The starting design is an antibody Fv that sits against a bacterial SUI1 domain-containing protein, with its heavy chain mainly on the target's helices and its light chain mainly along the C-terminal strand and tail. No measurements stand behind the structures or binding outcomes here; all are predictions.

Target sequence: MSSPPKKNRGRVDILRQKAHRGGKTVTVVTGFVGISEAEKEVLAKQMQKACGAGGTVKEGRIEIQGDQREAVALILTDAGFRPVFAGG

Starting design: VH: EVQLVQSGAEVKKPGASVKVSCKASGYTFTSYVIHWVRQAPGQGLEWIGGILPKSGISKYRQKFQGRVTMTADTSTSTVYMELSSLRSEDTAVYYCARVYDDDESIHSGLLFGVWGQGTLVTVSS VL: DVQVTQSPSSLSASVGDRVTITCRSSQSLQNRNGINLLSWYLHKPGKAPQLLIYEASNRASGVPDRFSGSGSGTDFTLTISSLQPEDFATYYCMQSVYFPPTFGQGTKVEIK

Modelled complex:
Amino acid sequence: MSSPPKKNRGRVDILRQKAHRGGKTVTVVTGFVGISEAEKEVLAKQMQKACGAGGTVKEGRIEIQGDQREAVALILTDAGFRPVFAGG
Amino acid sequence: EVQLVQSGAEVKKPGASVKVSCKASGYTFTSYVIHWVRQAPGQGLEWIGGILPKSGISKYRQKFQGRVTMTADTSTSTVYMELSSLRSEDTAVYYCARVYDDDESIHSGLLFGVWGQGTLVTVSS
Amino acid sequence: DVQVTQSPSSLSASVGDRVTITCRSSQSLQNRNGINLLSWYLHKPGKAPQLLIYEASNRASGVPDRFSGSGSGTDFTLTISSLQPEDFATYYCMQSVYFPPTFGQGTKVEIK
């Protein structure tokens, strides 16, 4: 008996937050466990390209301009994460 | 007004493929994921997958992986879902859907507020 | 994937009856803000599904007061306080805490 375990890169939370003054929406991905900054940068670039939006990696989190929760969920699922819509 | 208009009913034999279209209007087509949901006779609603038209990025429910392909044509604001290697259990009404959108985005999850009219795909010998 | 299960699978009722449909989830549907991401849809033959209730208990725009939702965590209920002839339909719950979203198997409500 043995089948290779399906890669599961863990739960990540998708949040929608408003920026400060000006009230702009930002999509935040947080809760990464065991994921390097380099890989977060790769994911962030994929999200920016797919969404046509600005973004950054900050304090271990990915931030993408606008309400991009759906697109981010698709990308994270494809990368083997389990996204959770955690509120905002 | 936001609308999703789908192509007409199809009758197919087992082993064939079907391609259903979903034409969007009344919003910025490239900015929203288009989801596909089906309902087979005697079965519940089942999410198939989604595509973001801007980039073509798509994800499919595992059971459809390898048999479904979603594409978008931004020049016509149309999404296509193609399902191959059809079986009789693929007989269903197929819907495209978009999430509910309000000006403050106060809801916290996926809510399918805009639906196409549905496309009946019948797979029979 | 998170499973949601409805009960009953079908029922027959008369106009004016109170109808109750339950939805149970294999995992809690509360997000970190305490909001239950459970919605209810109505589906009539030949028509697209229609959103009725979102976040467990909020009626969508245009939905009559006779429809109400309740529950928290893993157990949820849709209630129709006085069934009307136009309420013949199949009702679905859907969770959207975890991607991908998943629907219950449906509850068919038949008018006697």
């Amino acid at each position: 008996m043995s089948s290779p375990p399906k890669k599961n890169r863990g739960r990540v939370d998708i949040l929608r937050q408003k920026a400060h003054r000006g009230g702009k929406t930002v999509t935040v991905v947080t809760g990464f466990v065991g994921i390097s900054e380099a890989e977060k940068e790769v994911l962030a670039k994929q999200m920016q390209k797919a969404c046509g939006a600005g973004g950054t990696v900050k304090e271990g989190r990915i931030e993408i301009q606008g309400d991009q929760r759906e697109a981010v969920a698709l990308i994270l699922t494809d990368a083997g994460f389990r996204p959770v819509f955690a509120g905002g | 007004e936001v609308q999703l208009v789908q192509s007409g009913a199809e009758v197919k034999k087992p082993g064939a493929s079907v391609k259903v279209s979903c034409k969007a209007s009344g919003y910025t087509f490239t900015s929203y994921v288009i989801h596909w949901v089906r309902q087979a006779p005697g079965q519940g609603l089942e999410w198939i997958g989604g595509i973001l038209p801007k980039s073509g990025i798509s994800k499919y429910r595992q059971k459809f992986q390898g048999r479904v392909t979603m594409t978008a044509d931004t020049s016509t604001s149309t999404v296509y879902m193609e399902l191959s290697s059809l079986r009789s259990e693929d007989t269903a009404v197929y819907y495209c859907a978009r999430v509910y959108d309000d000006d403050e985005s106060i809801h916290s999850g996926l809510l399918f507020g805009v639906w196409g009219q549905g496309t009946l795909v019948t797979v029979s010998s | 994937d998170v499973q949601v299960t409805q009960s009953p699978s079908s029922l027959s009722a008369s106009v004016g009856d109170r109808v109750t449909i339950t939805c149970r989830s294999s995992q809690s549907l509360q997000n970190r803000n305490g909001i239950n991401l459970l919605s209810w849809y109505l589906h009539k033959p030949g028509k697209a599904p229609q959103l009725l209730i979102y976040e467990a208990s909020n009626r969508a725009s245009g939905v009559p007061d006779r429809f109400s939702g309740s529950g928290s965590g893993t157990d949820f209920t849709l209630t129709i306080s006085s069934l009307q002839p136009e309420d013949f339909a199949t009702y679905y719950c859907m969770q959207s805490v975890y991607f991908p979203p998943t629907f219950g198997q449906g509850t068919k409500v038949e008018i006697k």

Numbering runs sequentially along each chain, without an antibody scheme, and binder residues are marked heavy or light. Target Glu70, on a helix, takes a hydrogen bond from heavy His35 and is flanked by heavy Val33, Val99 and Leu110. CDR-H2 covers target Ala50 to Gly52, and CDR-H3 reaches target Arg16. CDR-L3 pairs its backbone with target Pro83 and Phe85, while light Arg32 forms a salt bridge with target Asp13. Each mutant is built on and compared with the reference, meaning the best design so far.

Mutant 1 is heavy Val33→Glu in CDR-H1, where the valine rests against target Glu70 and Leu74. As a result of this edit, predicted affinity falls sharply. No reliable pose emerges. A likely reason is that the new carboxylate would sit beside that of target Glu70 while spoiling a nonpolar contact.

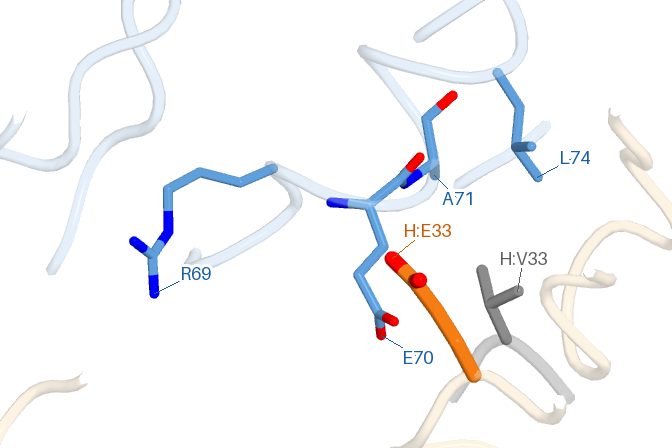
Heavy Val33→Glu laid onto the reference pose, with the old side chain gray, the new one orange, and target Arg69, Glu70, Ala71 and Leu74 blue. These views use one predicted model apiece and draw its polar contacts as dashes; a bond that most other predictions lack is treated as absent in the text.

Mutant 2 pairs heavy Ser105→Ala in CDR-H3 with light Tyr98→Phe in CDR-L3. The serine's backbone hydrogen-bonds to target Arg16, and the tyrosine lies against target Arg82 and Val84. If both edits are introduced, the computed verdict for binding is little change, and the reference stays. The alanine has no lasting contact, and the phenylalanine keeps only target Val84. Heavy Ile106 gains a backbone hydrogen bond to target Arg69, while heavy Leu52 leaves target Ala50. Either the two hydroxyls matter little or the shifts offset one another.

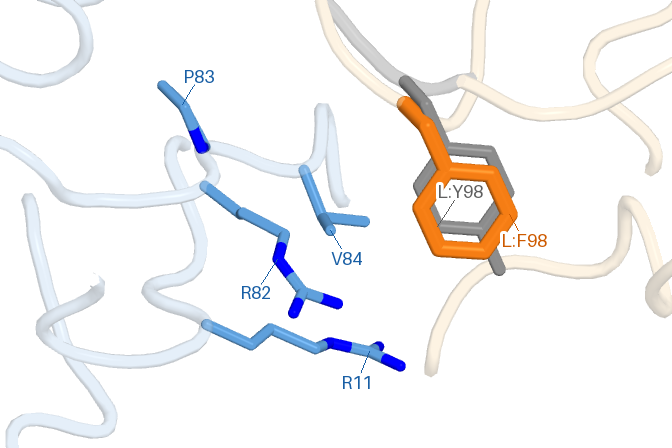
Light Tyr98→Phe with target Arg11, Arg82, Pro83 and Val84.

Mutant 3 combines heavy Val33→Tyr with light Leu37→Tyr. The valine contacts target Glu70 and Leu74, and the CDR-L1 leucine just grazes target Phe85. The binder carrying both is predicted to underperform the reference by a wide margin. It cannot be placed with confidence. Crowding by the larger rings is plausible and would fit a need for something small and nonpolar at heavy 33, but either edit could be responsible.

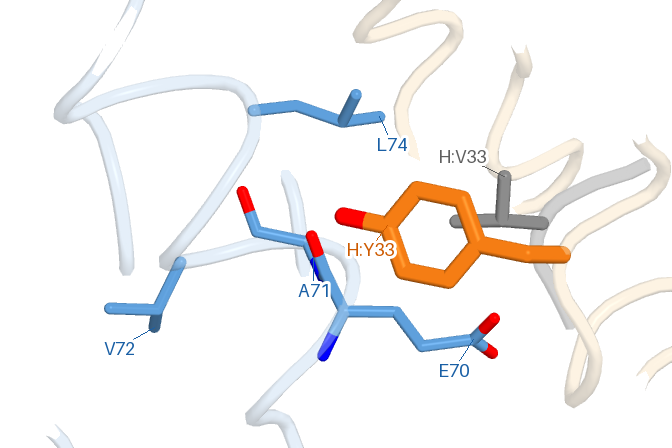
Heavy Val33→Tyr laid onto the reference pose, with target Glu70, Ala71, Val72 and Leu74.

Mutant 4 carries light Asn31→Leu and light Phe99→Leu. The asparagine, in CDR-L1, touches target Ala86. The phenylalanine, in CDR-L3, lies between target helix residues Ala73, Leu74 and Thr77 and strand residues Pro83 and Phe85, with a backbone hydrogen bond to Pro83. As a result of these edits, modelled affinity decreases. Light Leu31 still touches target Ala86, but light Leu99 only skims the pocket. Light Val97 loses its backbone bond to target Phe85 and meets target Val84, and heavy Ser108 gains a hydrogen bond to the backbone of target Gly87. An underfilled pocket is the likelier cause, though the pair does not isolate it.

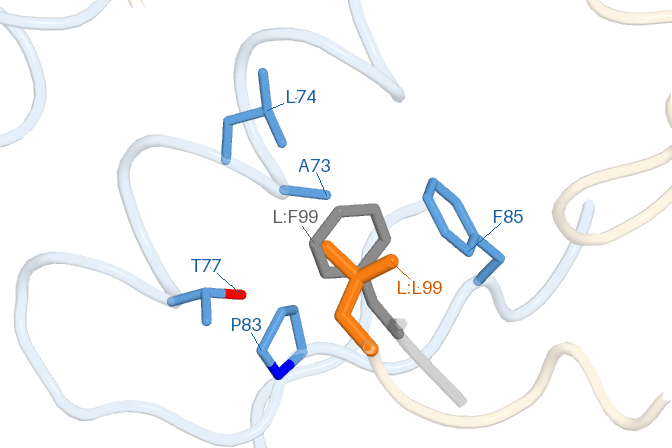
Light Phe99→Leu with target Ala73, Leu74, Thr77, Pro83 and Phe85.

Mutant 5 is light Phe99→Thr alone, replacing the ring that spans the target's helix and strand. If this edit is made, the prediction is severely impaired binding. There is no dependable pose from which to read contacts. Threonine is probably too short and polar to fill this largely hydrophobic pocket.

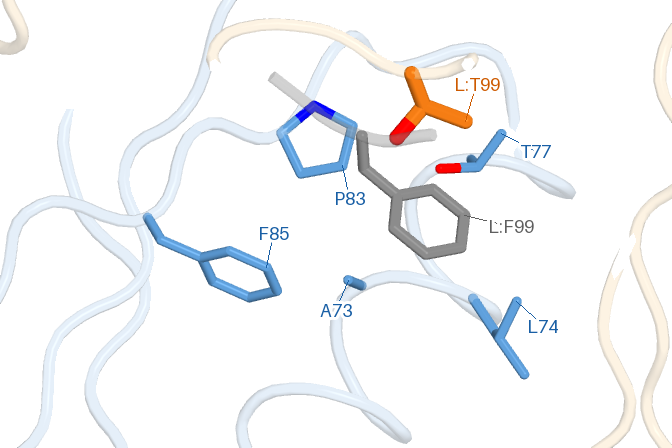
Light Phe99→Thr with target Ala73, Leu74, Thr77, Pro83 and Phe85.

Mutant 6 is heavy Lys54→Arg in CDR-H2, where the lysine lies on target Cys51 and Gly52 at the end of a helix. The binder with this edit outperforms the reference in predicted binding and replaces it. Arginine keeps both contacts, adds target Ala50 and hydrogen-bonds to the backbone of target Cys51. Its guanidinium group probably suits the exposed carbonyls at a helix's C-terminal end.

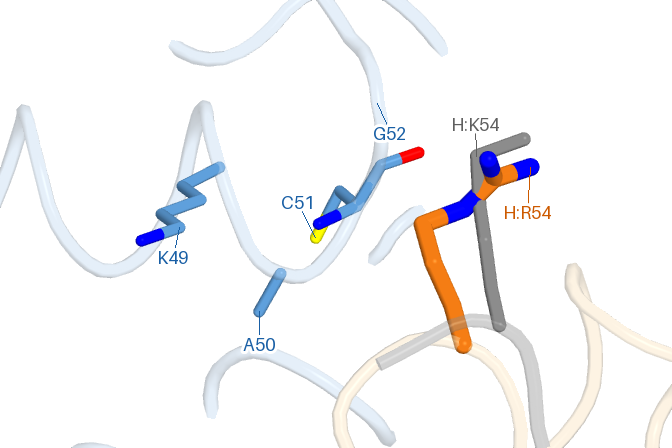
Heavy Lys54→Arg with target Lys49, Ala50, Cys51 and Gly52.

Mutant 7 is light Asn36→Ser, at a CDR-L1 position with no persistent target contact. As a result of the edit, predicted affinity increases, and this mutant becomes the reference. The serine makes no lasting contact either, but nearby light Asn33 gains a hydrogen bond to the backbone of target Gly88. The effect looks indirect, perhaps because the smaller side chain lets the loop settle against the target's tail.

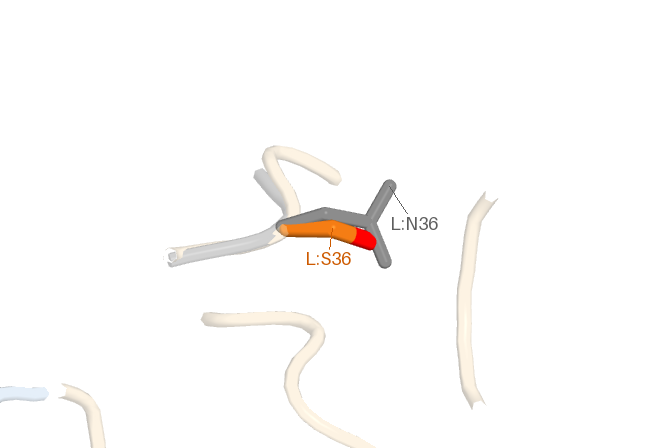
Light Asn36→Ser, with no target residue near enough to draw.

Mutant 8 joins heavy Ile57→Tyr in CDR-H2 with heavy Val99→Asn in CDR-H3. In the reference, the isoleucine rests on target Leu74 and Ile75, and the valine on target Glu70. If these edits are introduced, the computed verdict is impaired binding. Both new residues keep those contacts, and the tyrosine adds a hydrogen bond to target Asp78. CDR-L1 gains hydrogen bonds to the target backbone but loses packing on target Leu15 and Ala86, and heavy Leu110 comes off target Glu70. The added polar bonds may not repay the lost packing, and neither edit can be singled out.

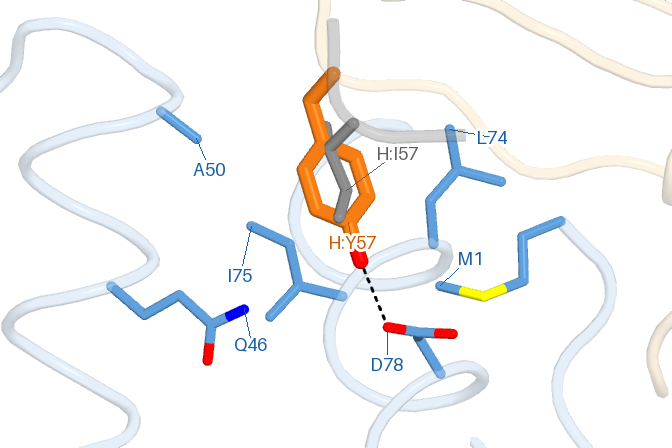
Heavy Ile57→Tyr with target Ala50, Leu74, Ile75 and Asp78.

Mutant 9 has heavy Ser55→Asp and heavy Ile57→Met, both in CDR-H2. The serine touches target Ala50, and the isoleucine target Leu74 and Ile75. This binder is predicted to fall far short of the reference. No trustworthy pose is available to explain why. A charge against a nonpolar surface could be costly, as could trading a branched side chain for a more flexible one.

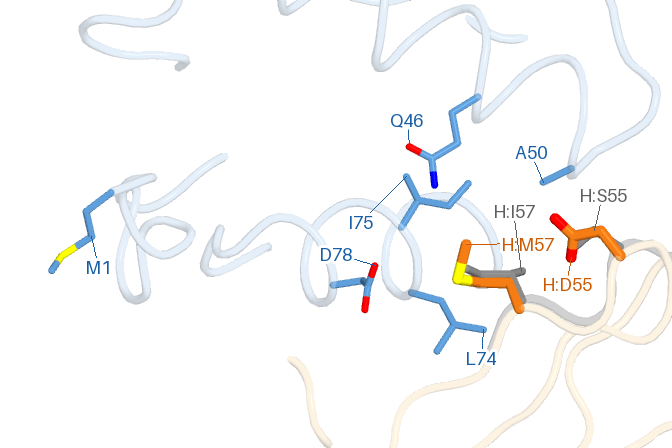
Heavy Ser55→Asp and Ile57→Met with target Ala50, Leu74, Ile75 and Asp78.

Mutant 10 is light Asn33→His, at the CDR-L1 residue that hydrogen-bonds to the backbone of target Gly88. With this edit, expected affinity decreases. Histidine lies against target Gly87 without that bond, and light Leu37 moves into firmer contact with target Phe85. Glycines offer little surface for packing, so the amide's bond to the backbone is probably worth more.

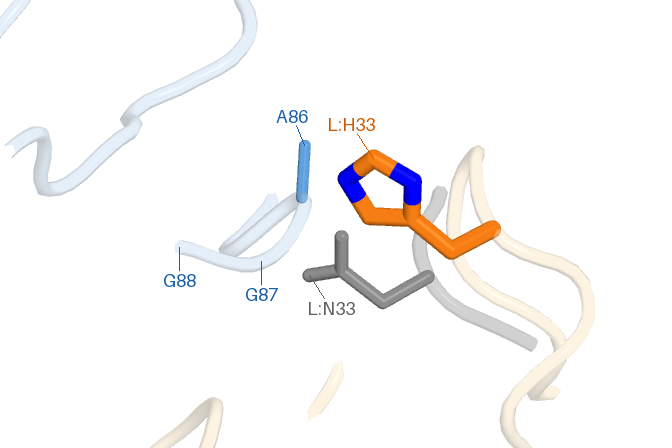
Light Asn33→His with target Ala86, Gly87 and Gly88.

Mutant 11 combines heavy Gly109→Pro in CDR-H3 with light Val97→Phe in CDR-L3. The glycine only brushes target Arg69 and Phe85, and the valine pairs its backbone with that of target Phe85. If both are introduced, the predicted verdict is improved binding, so both pass into the reference. Proline presses against target Arg69, Glu70 and Phe85. Phenylalanine keeps the backbone bond and adds packing on target Val84 and Phe85, while heavy Ile106 gains a backbone hydrogen bond to target Arg16. Fuller burial of target Phe85 and a stiffer CDR-H3 may both help, but each edit's share is unknown.

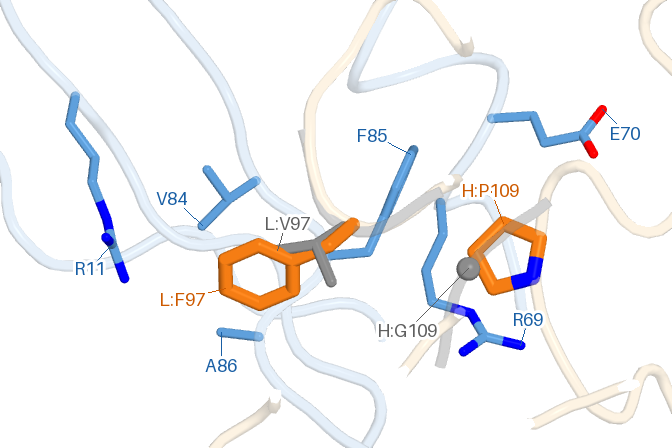
Heavy Gly109→Pro and light Val97→Phe with target Arg69, Glu70, Val84 and Phe85.

Mutant 12 carries heavy Arg54→Asn and light Leu37→Ser. The arginine covers target Ala50 to Gly52 and bonds to the Cys51 backbone, while the leucine lightly touches target Phe85. The binder with this pair underperforms the reference in modelled binding. Asparagine hydrogen-bonds to the backbone of target Ala50 but gives up the packing, and serine has no stable contact. Heavy Glu104 picks up packing on target Lys18. Shorter side chains probably leave too much surface uncovered at one or both sites.

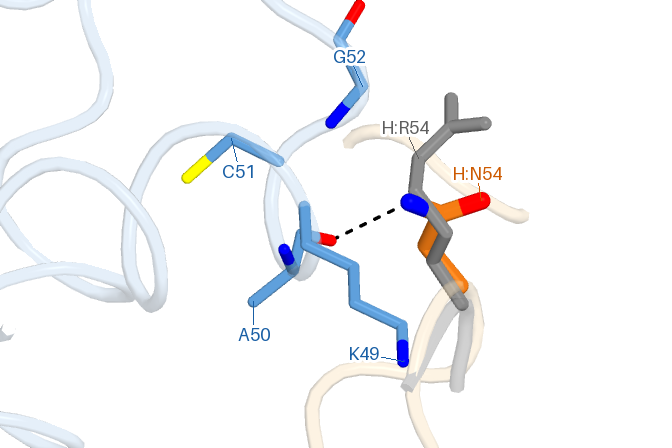
Heavy Arg54→Asn with target Lys49, Ala50, Cys51 and Gly52.

Mutant 13 is heavy Pro109→Leu with light Phe97→Tyr. The proline contacts target Arg69, Glu70 and Phe85, and the phenylalanine target Val84 and Phe85. As a result of these edits, predicted affinity drops steeply. Leucine loses target Glu70, whereas tyrosine keeps the ring's contacts and the backbone bond and adds a hydrogen bond to target Arg11. These modest changes do not explain so large a drop. Lost loop rigidity or an awkwardly placed hydroxyl may contribute.

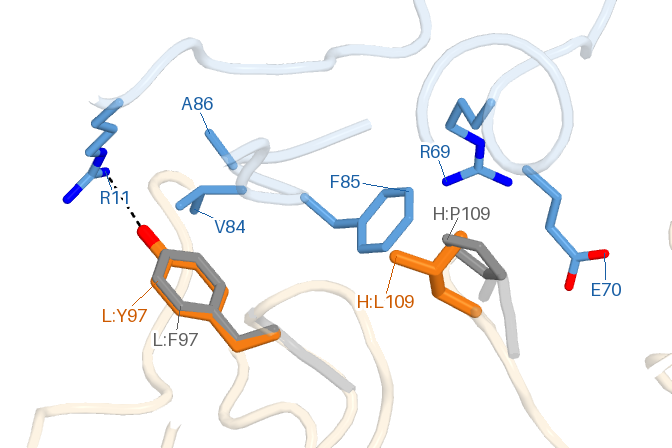
Heavy Pro109→Leu and light Phe97→Tyr with target Arg11, Arg69, Glu70, Val84 and Phe85.

Mutant 14 is heavy Ile106→Phe in CDR-H3, where the isoleucine's backbone hydrogen-bonds to target Arg16. If this edit is introduced, binding is predicted to weaken. The ring lies against target Arg16 and Gly88, and the hydrogen bond is gone. Accommodating the ring may pull the loop's backbone out of position.

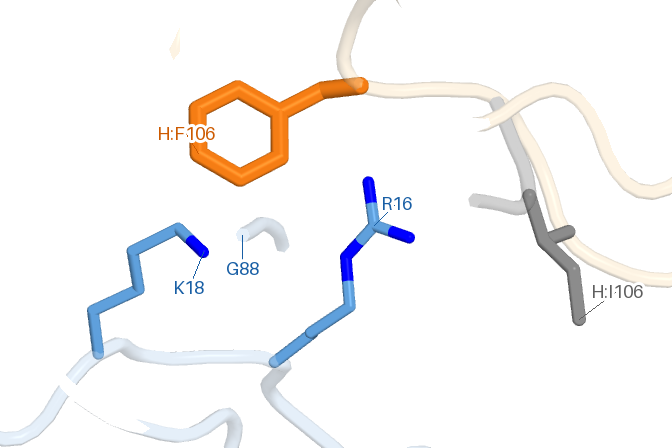
Heavy Ile106→Phe, the reference laid onto the mutant's pose, with target Arg16, Lys18 and Gly88.

Mutant 15 is light Phe99→Gly. In the reference, the ring contacts target Ala73, Leu74, Thr77 and Phe85, and the backbone bonds to target Pro83. The binder carrying glycine is predicted to trail the reference by a long way. Only the backbone bond survives, which suggests, in line with the leucine and threonine mutants, that the ring supplies most of this position's value.

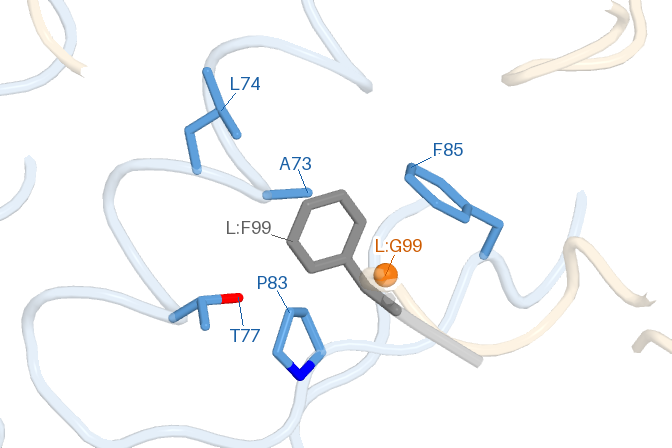
Light Phe99→Gly with target Ala73, Leu74, Thr77, Pro83 and Phe85.

The best design of the series is mutant 11, which carries heavy Lys54→Arg, heavy Gly109→Pro, light Asn36→Ser and light Val97→Phe. Its predicted binding is far better than that of the starting design, and its interface is modelled with confidence.

Final design: VH: EVQLVQSGAEVKKPGASVKVSCKASGYTFTSYVIHWVRQAPGQGLEWIGGILPRSGISKYRQKFQGRVTMTADTSTSTVYMELSSLRSEDTAVYYCARVYDDDESIHSPLLFGVWGQGTLVTVSS VL: DVQVTQSPSSLSASVGDRVTITCRSSQSLQNRNGISLLSWYLHKPGKAPQLLIYEASNRASGVPDRFSGSGSGTDFTLTISSLQPEDFATYYCMQSFYFPPTFGQGTKVEIK

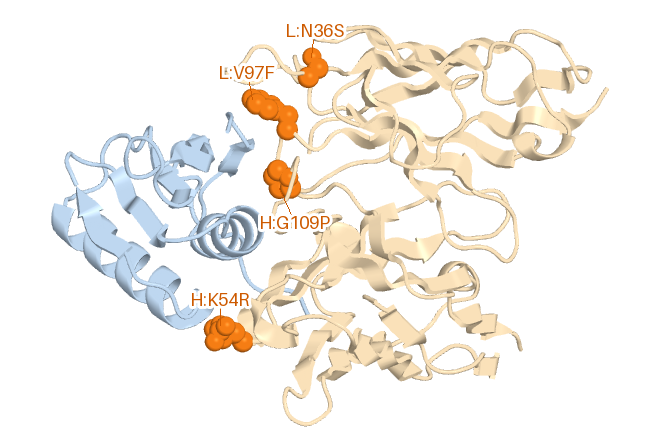
The whole final complex, with the target pale blue, the binder pale orange, and side chains that differ from the start as orange spheres.

Against this target, the predictions favor close nonpolar packing around target Glu70, Leu74 and Phe85. The clearest preference is phenylalanine at light 99, between helix and strand. Heavy 33 does best with a compact valine, near the hydrogen bond from heavy His35 to target Glu70, and heavy Pro109 and light Phe97 are favored as a pair around target Phe85. At the edges, the predictions favor hydrogen bonds to the target backbone, from a long arginine at heavy 54 and an asparagine at light 33, the latter apparently helped by serine at light 36. Isoleucine is preferred to phenylalanine at heavy 106, and heavy Ser55, Ile57 and Val99 and light Leu37 look worth keeping, though only paired edits test these four. The predictions argue against an acid beside target Glu70, a smaller residue at light 99, and extra hydrogen bonds that come at the expense of existing packing.